# Substitutions in a minibinder against a Pectobacterium plasmid stabilization protein

The target was a plasmid stabilization protein from Pectobacterium: MSSCKKSEAGRERPPDKIKLTPLAQRDLEAIYLYGLQHFNEESANTYLETIEHAFSAIRHNKIGIERKELGPGLYSFPVARHTLFFLYETDSVIVVRILHQSQGIVRHLKWL

The starting design was a 72-residue minibinder: NNNKGMTGGENAAKREMMGEIRDLLKPLKMLVKELEAMIKAGIPLSPLQRQKLADRKEIIKQLEDALEKLAQ

Predicted complex (target, then binder):
Amino acid sequence: MSSCKKSEAGRERPPDKIKLTPLAQRDLEAIYLYGLQHFNEESANTYLETIEHAFSAIRHNKIGIERKELGPGLYSFPVARHTLFFLYETDSVIVVRILHQSQGIVRHLKWL
Amino acid sequence: NNNKGMTGGENAAKREMMGEIRDLLKPLKMLVKELEAMIKAGIPLSPLQRQKLADRKEIIKQLEDALEKLAQ
């Protein structure tokens, strides 16, 4: 994910790492599968790339809308037709859900 | 060579990040335009649509600020 680097002296690794929870991984897989089923492989790949651009943006910049009402430290970031829900940790960004913007946010995040 | 590759690599990484941010901005701005057009046409926005409009405007601002910093 990060730039090509191996030595520690200029490293921009761990603090900017993206990690997906098991639920976020399933969300992403479902998004890709939906694209394959309802459009085509190229469209599904392009949509996934757009989401990956959002991962890069939230990893390299402290951005998003803080959602204190949904949980401490939780942020959201709208990308295309979905919204990323994530936490900034000391050395990583934890993506907890990737929900379609028509979905009920409280219902899907209640157990966070 | 007086270039250690670090300067060239940093410029390429900056250009790539700027491109990614611009790609994220396009659909956000399109939705804002659509919602603002509804307001201009006298169509009231639902509470959900108002929240979407406000959230996207804030994210657009954050992304444009990031672009400005990268361009410096």
């Amino acid at each position: 994910m990060s730039s090509c680097k191996k030595s520690e002296a200029g490293r921009e690794r761990p603090p900017d790492k993206i990690k997906l929870t098991p639920l976020a991984q399933r969300d992403l897989e479902a998004i890709y599968l939906y694209g394959l089923q309802h459009f085509n492989e190229e469209s599904a790949n392009t949509y996934l790339e757009t989401i990956e651009h959002a991962f890069s943006a939230i990893r390299h910049n402290k951005i998003g809308i803080e959602r204190k009402e949904l949980g401490p430290g939780l942020y959201s970031f709208p990308v295309a037709r979905h919204t990323l829900f994530f936490l900034y940790e000391t050395d990583s960004v934890i993506v907890v859900r990737i929900l379609h913007q028509s979905q009920g946010i409280v219902r899907h995040l209640k157990w966070l | 060579n007086n270039n250690k590759g670090m300067t060239g690599g940093e410029n390429a990484a900056k250009r790539e990040m700027m491109g990614e941010i611009r790609d994220l901005l396009k659909p956000l701005k399109m939705l804002v335009k659509e919602l603002e057009a509804m307001i201009k046409a006298g169509i009231p926005l639902s509470p959900l649509q108002r929240q979407k409009l406000a959230d996207r405007k804030e994210i657009i601002k954050q992304l444009e600020d990031a672009l400005e910093k990268l361009a410096q």

The site combined a target helix bearing His53, Ala54, Ser56 and His60, a loop running through Ile63, Gly64 and Ile65, and a strand carrying Phe77 and Pro78. The binder's first helix lay mainly along the target helix, while its second covered the loop and strand and reached the target's Gln101.

All structures and binding effects described here were model predictions, and experiments might show something different. Each mutant was built on and compared with the best design so far, called the reference.

(1) Consider L31D, which improved predicted binding and became the reference. Neither leucine nor aspartate at this first-helix position kept steady contact with the target, so the contacts did not explain the gain.

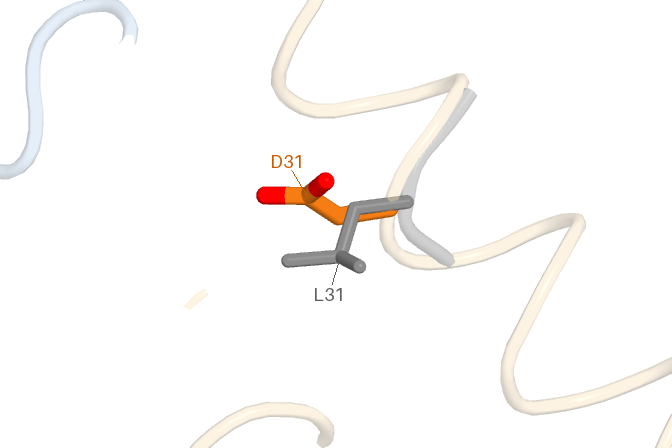
L31D with the old binder laid onto the new pose, the old side chain in gray and the new in orange; target residues, blue in other close-ups, were too distant to draw. Dashes in these pictures mark polar contacts in a single prediction; the text follows the consensus of the predictions, so the two can differ.

(2) When M6A and D31E went into the binder, predicted affinity held, and the reference stayed as it was. Neither position 6, in a loop, nor position 31 engaged the target steadily before or after. The binder's Leu28 lost its contact with target Pro78, at no evident net cost.

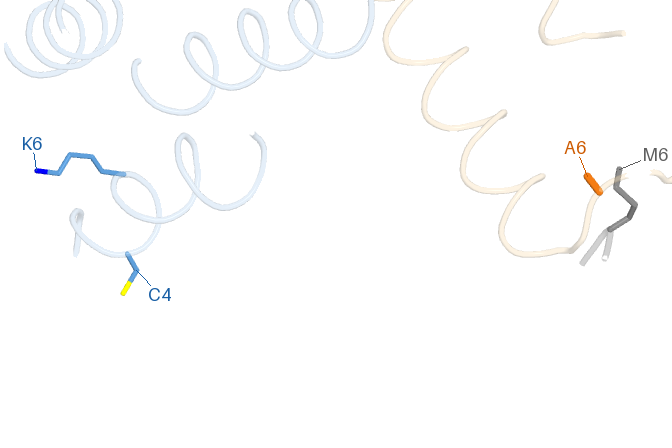
M6A with target residues Cys4 and Lys6.

(3) The substitution A66V made the binder far better in predicted binding and was carried forward. Alanine at this second-helix position had only grazed Asn61 in the target loop, whereas valine packed against it. The extra methyl groups probably filled space that alanine left open, outweighing a lost contact between binder Glu58 and target Ile65.

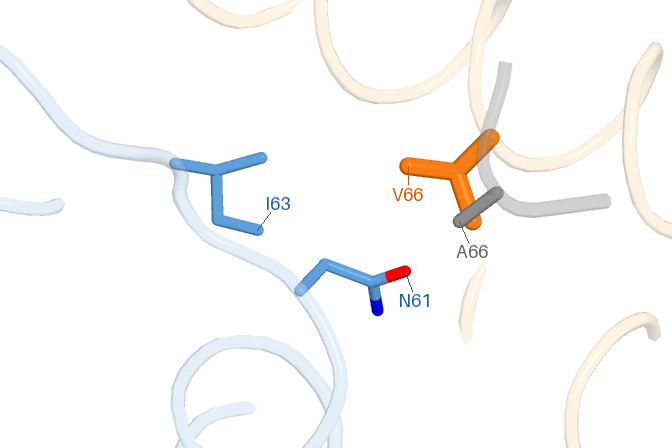
A66V with target residues Asn61 and Ile63.

(4) Consider K61R, which left modelled binding about the same and was not kept. The swap preserved a positive charge on the second helix, at a position where neither side chain had a lasting partner on the target.

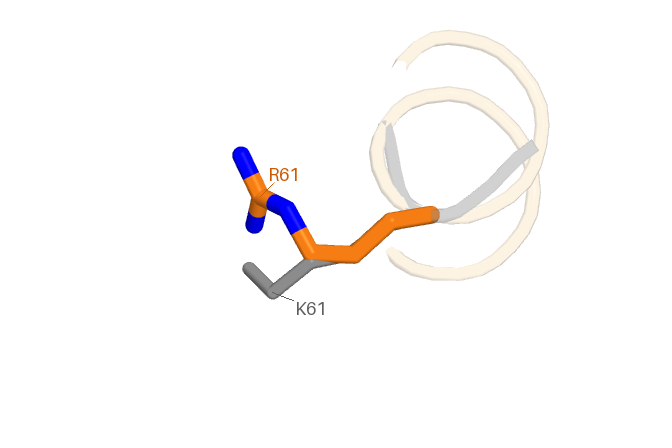
K61R, with no target residue near enough to draw.

(5) With Q62H in the binder, predicted affinity fell sharply, and the reference stood. Gln62, on the second helix, had rested against target Ile63 and hydrogen-bonded to the backbone of target Gly64. The mutant could not be placed reliably on the target, so its contacts were unknown. A rigid histidine ring may have been unable to reproduce the geometry of glutamine's flexible amide side chain.

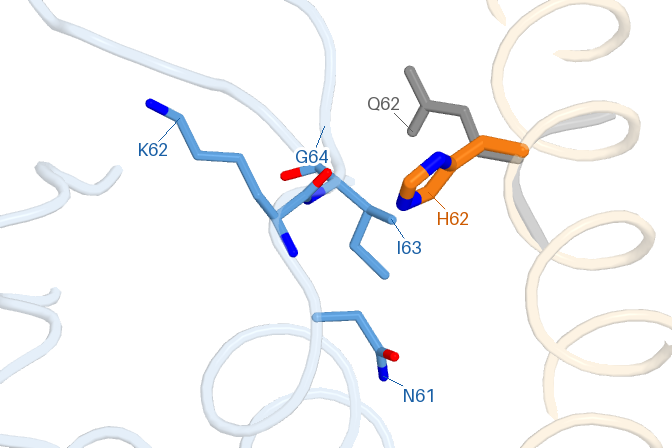
Q62H laid onto the earlier design's pose, with target residues Asn61, Lys62, Ile63 and Gly64.

(6) Together, E20T and D55I made little difference to predicted binding and were set aside. On the first helix, Thr20 lay against target His53 as glutamate had. On the second, Ile55 gave up aspartate's salt bridge to target Arg67, kept target Ile65 and reached target Pro78. Binder Arg56 lost its own contact with that proline, while binder Glu58 regained target Ile65. New nonpolar packing may have compensated for the missing charge pair.

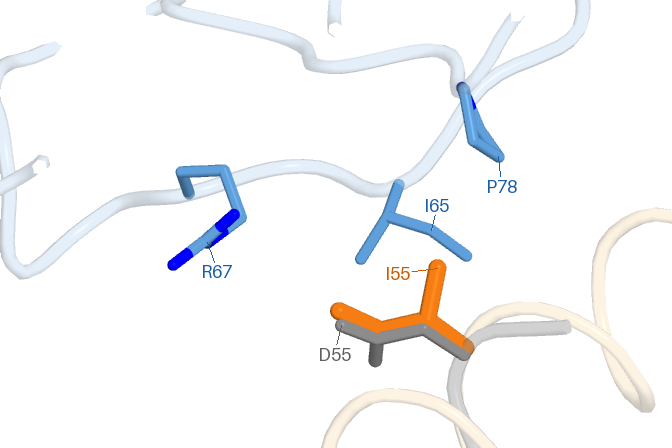
D55I with target residues Ile65, Arg67 and Pro78.

(7) Consider E10D with D55T, a pair that greatly worsened computed binding and was dropped. Position 10, on the first helix, had no steady contact in either form. Thr55 still met target Ile65, as binder Glu58 now did, but the salt bridge to target Arg67 was gone. Unlike isoleucine, threonine gained no packing on target Pro78 in exchange. That was a plausible cause, although neither substitution was tested alone.

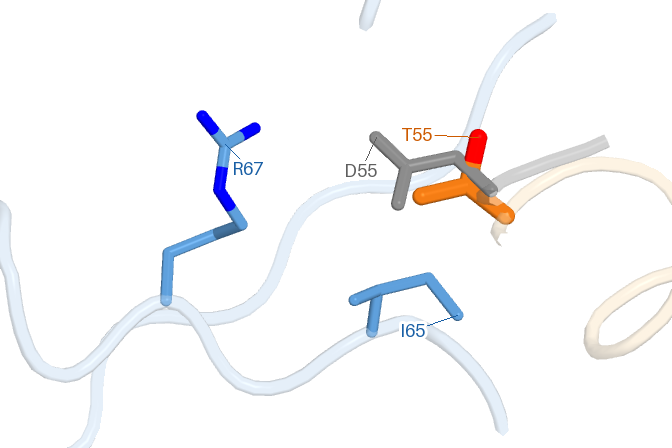
D55T with target residues Ile65 and Arg67.

(8) When M17Q and I59Y were introduced, expected affinity held, and neither was kept. On the second helix, Tyr59 retained isoleucine's contacts with target Gly64, Ile65, Phe77 and Pro78. It also packed against target Ser76 and hydrogen-bonded to that residue's side chain and backbone, as well as to target Arg67. Binder Glu58 and Gln62 gained packing on the target loop.

On the first helix, however, Gln17 only brushed target His60, where methionine had packed, and binder Leu24 lost target His53. Gains and losses may have cancelled, or both may have been small.

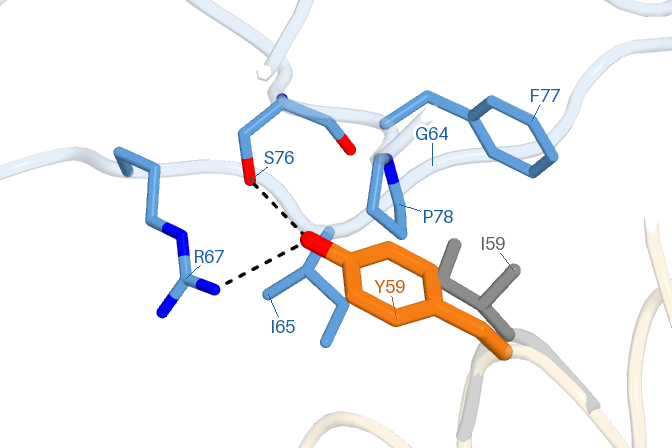
I59Y with target residues Gly64, Ile65, Arg67, Ser76, Phe77 and Pro78.

(9) The pair D23I and E68K gave better predicted binding and became the reference. Asp23, on the first helix, had scarcely reached target His53, while isoleucine settled against it. Position 68, on the second helix, made no steady contact either way. A nonpolar side chain can pack well on histidine, which suggested a reason for the gain, but the charge reversal at 68 could also have contributed.

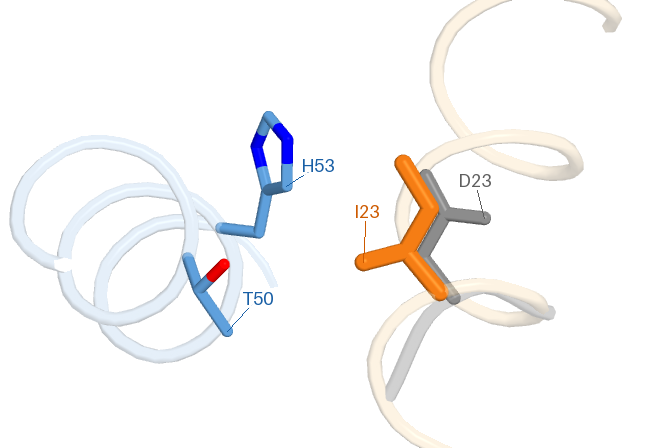
D23I with target residues Thr50 and His53.

(10) Consider E16K with K52M, which improved modelled binding and were both retained. Position 16, on the first helix, stayed without a steady partner, and Met52, on the second, gained only a glancing contact with target Gln101. So small a change in contacts did not explain the result or show which substitution mattered.

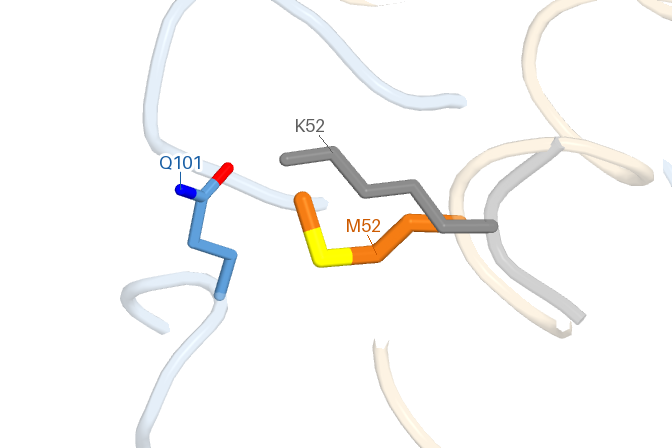
K52M with target residue Gln101.

(11) Once L24F and D31K were in the binder, predicted affinity dropped steeply, and both were discarded. Leu24, on the first helix, had nestled against target His53, Ala54 and Phe77. Phenylalanine kept these and added target Ala57, but binder Ile23 came away from target His53, and binder Pro27 from target Ala80. Lys31 lost aspartate's faint contacts with target Ala80 and Arg81. The bulky ring may have pushed its neighbours off the target, or the arginine may have repelled the lysine; this mutant could not separate the two.

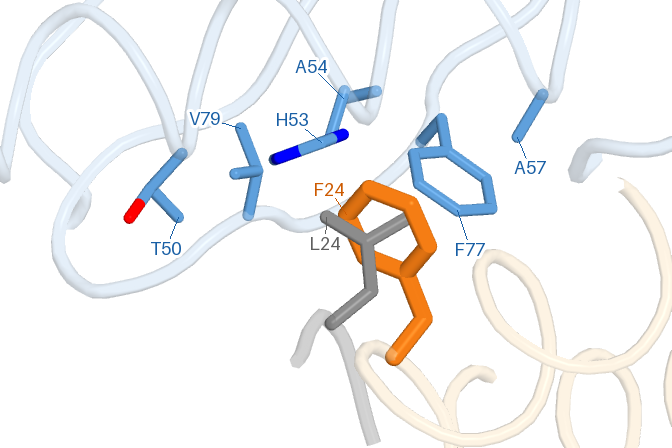
L24F with target residues Thr50, His53, Ala54, Ala57, Phe77 and Val79.

(12) The substitution P27M made no real difference to computed binding and was not adopted. Methionine at this first-helix position kept proline's contact with target Ala80 and extended to target Thr50. Meanwhile, binder Arg56 came close to target Arg81, and repulsion between these positive charges may have offset the added packing.

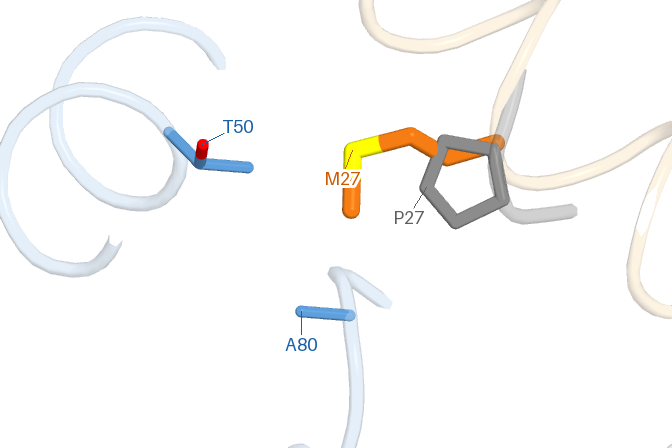
P27M with target residues Thr50 and Ala80.

(13) Consider L24T, which made predicted binding far worse, so leucine stayed. Threonine still reached target Phe77 but lost His53 and Ala54 on the target helix. As a lone substitution, it pointed directly to position 24: the shorter, more polar side chain apparently could not span the target's helix and strand as leucine did.

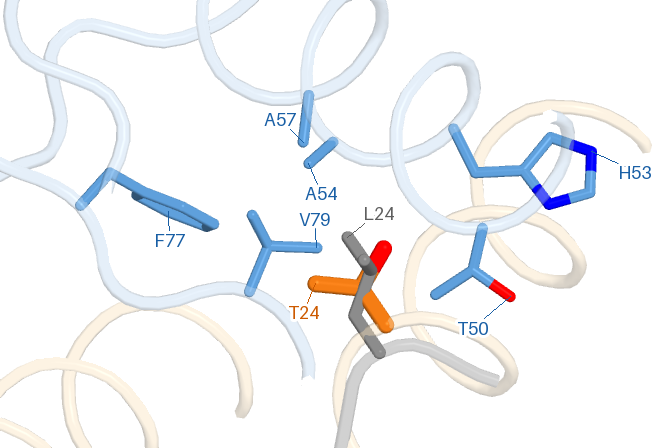
L24T with target residues Thr50, His53, Ala54, Ala57, Phe77 and Val79.

(14) When D31I went into the binder, modelled affinity held, and the reference kept its aspartate. Isoleucine packed against target Ala80 and Arg81, which aspartate had only skimmed. Binder Glu34 also formed a salt bridge with that arginine, and binder Glu58 met target Ile65. These additions brought no net benefit, but the result suggested that position 31 did not require a negative charge.

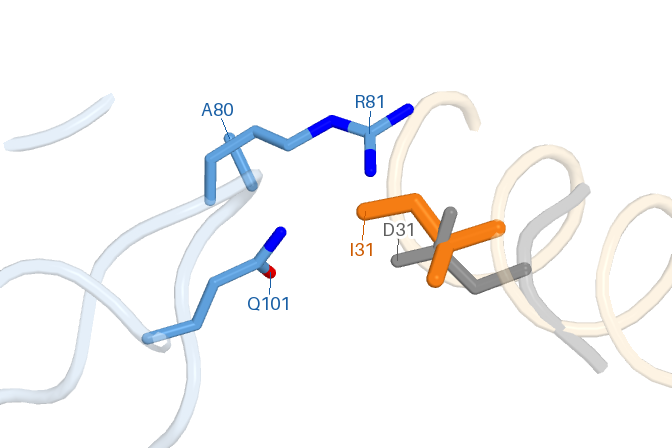
D31I with target residues Ala80, Arg81 and Gln101.

(15) The substitution V66S weakened predicted binding and was dropped. Serine made only marginal contact with target Asn61, much as the original alanine had. Valine thus outranked both smaller residues, supporting the idea that this position needed enough bulk to reach the target loop.

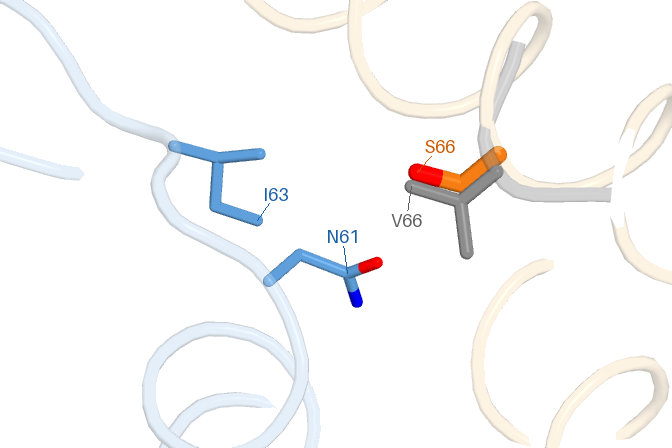
V66S with target residues Asn61 and Ile63.

(16) Consider E58L, which left expected binding about where it was and was not carried forward. Leucine turned glutamate's light touch on target Ile65 into steady packing. This second-helix contact had come and gone in other mutants without tracking their outcomes, so it probably contributed little.

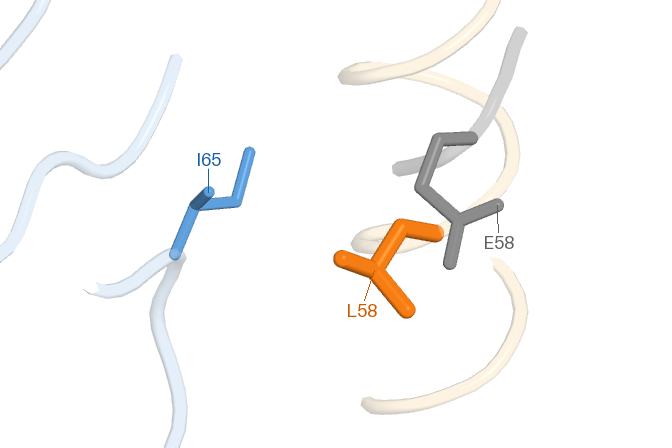
E58L with target residue Ile65.

(17) With I59A in the binder, predicted affinity held, leaving the reference unchanged. Alanine kept target Phe77 and Pro78 but lost target Gly64 and Ile65. Binder Glu20 also lost its hydrogen bond to target Ser56, and binder Leu24 its contact with target Phe77, while binder Glu58 picked up target Ile65. The contacts did not explain why these losses were tolerated.

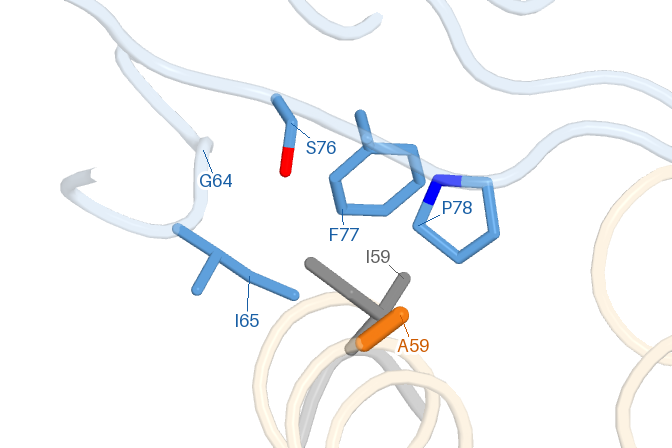
I59A with target residues Gly64, Ile65, Ser76, Phe77 and Pro78.

The best design overall was mutant 10, carrying E16K, D23I, L31D, K52M, A66V and E68K. Its predicted binding was far better than the starting design's, and its interface was modelled with confidence.

Its sequence was: NNNKGMTGGENAAKRKMMGEIRILLKPLKMDVKELEAMIKAGIPLSPLQRQMLADRKEIIKQLEDVLKKLAQ

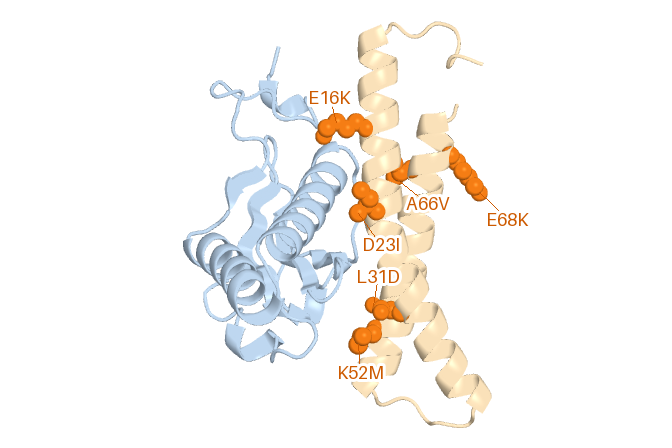
The final complex, with the target in pale blue, the binder in pale orange and the side chains that differ from the start as orange spheres.

For this target, the predictions most clearly favored three binder residues: leucine at 24 to span target His53, Ala54 and Phe77; glutamine at 62 to hydrogen-bond to the backbone of target Gly64; and valine at 66 to pack against target Asn61. At binder position 55, they accepted either aspartate paired with target Arg67 or isoleucine packed against target Ile65 and Pro78. They also favored the binder's Ile23, against target His53, together with Lys68, and Lys16 together with Met52, though these were tested only as pairs. Aspartate was preferred to leucine at 31 for unclear reasons.

The binder's Met17, Glu20, Pro27, Leu28, Arg56, Ile59 and Leu63 completed the interface, but extra contacts at 27, 58 or 59 brought no predicted gain in the mutants tried, and 59 even tolerated alanine. The predictions favored avoiding threonine at 24, histidine at 62 and small side chains at 66. Less certainly, because each came in a double mutant, they also argued against threonine at 55, phenylalanine at 24 and lysine at 31.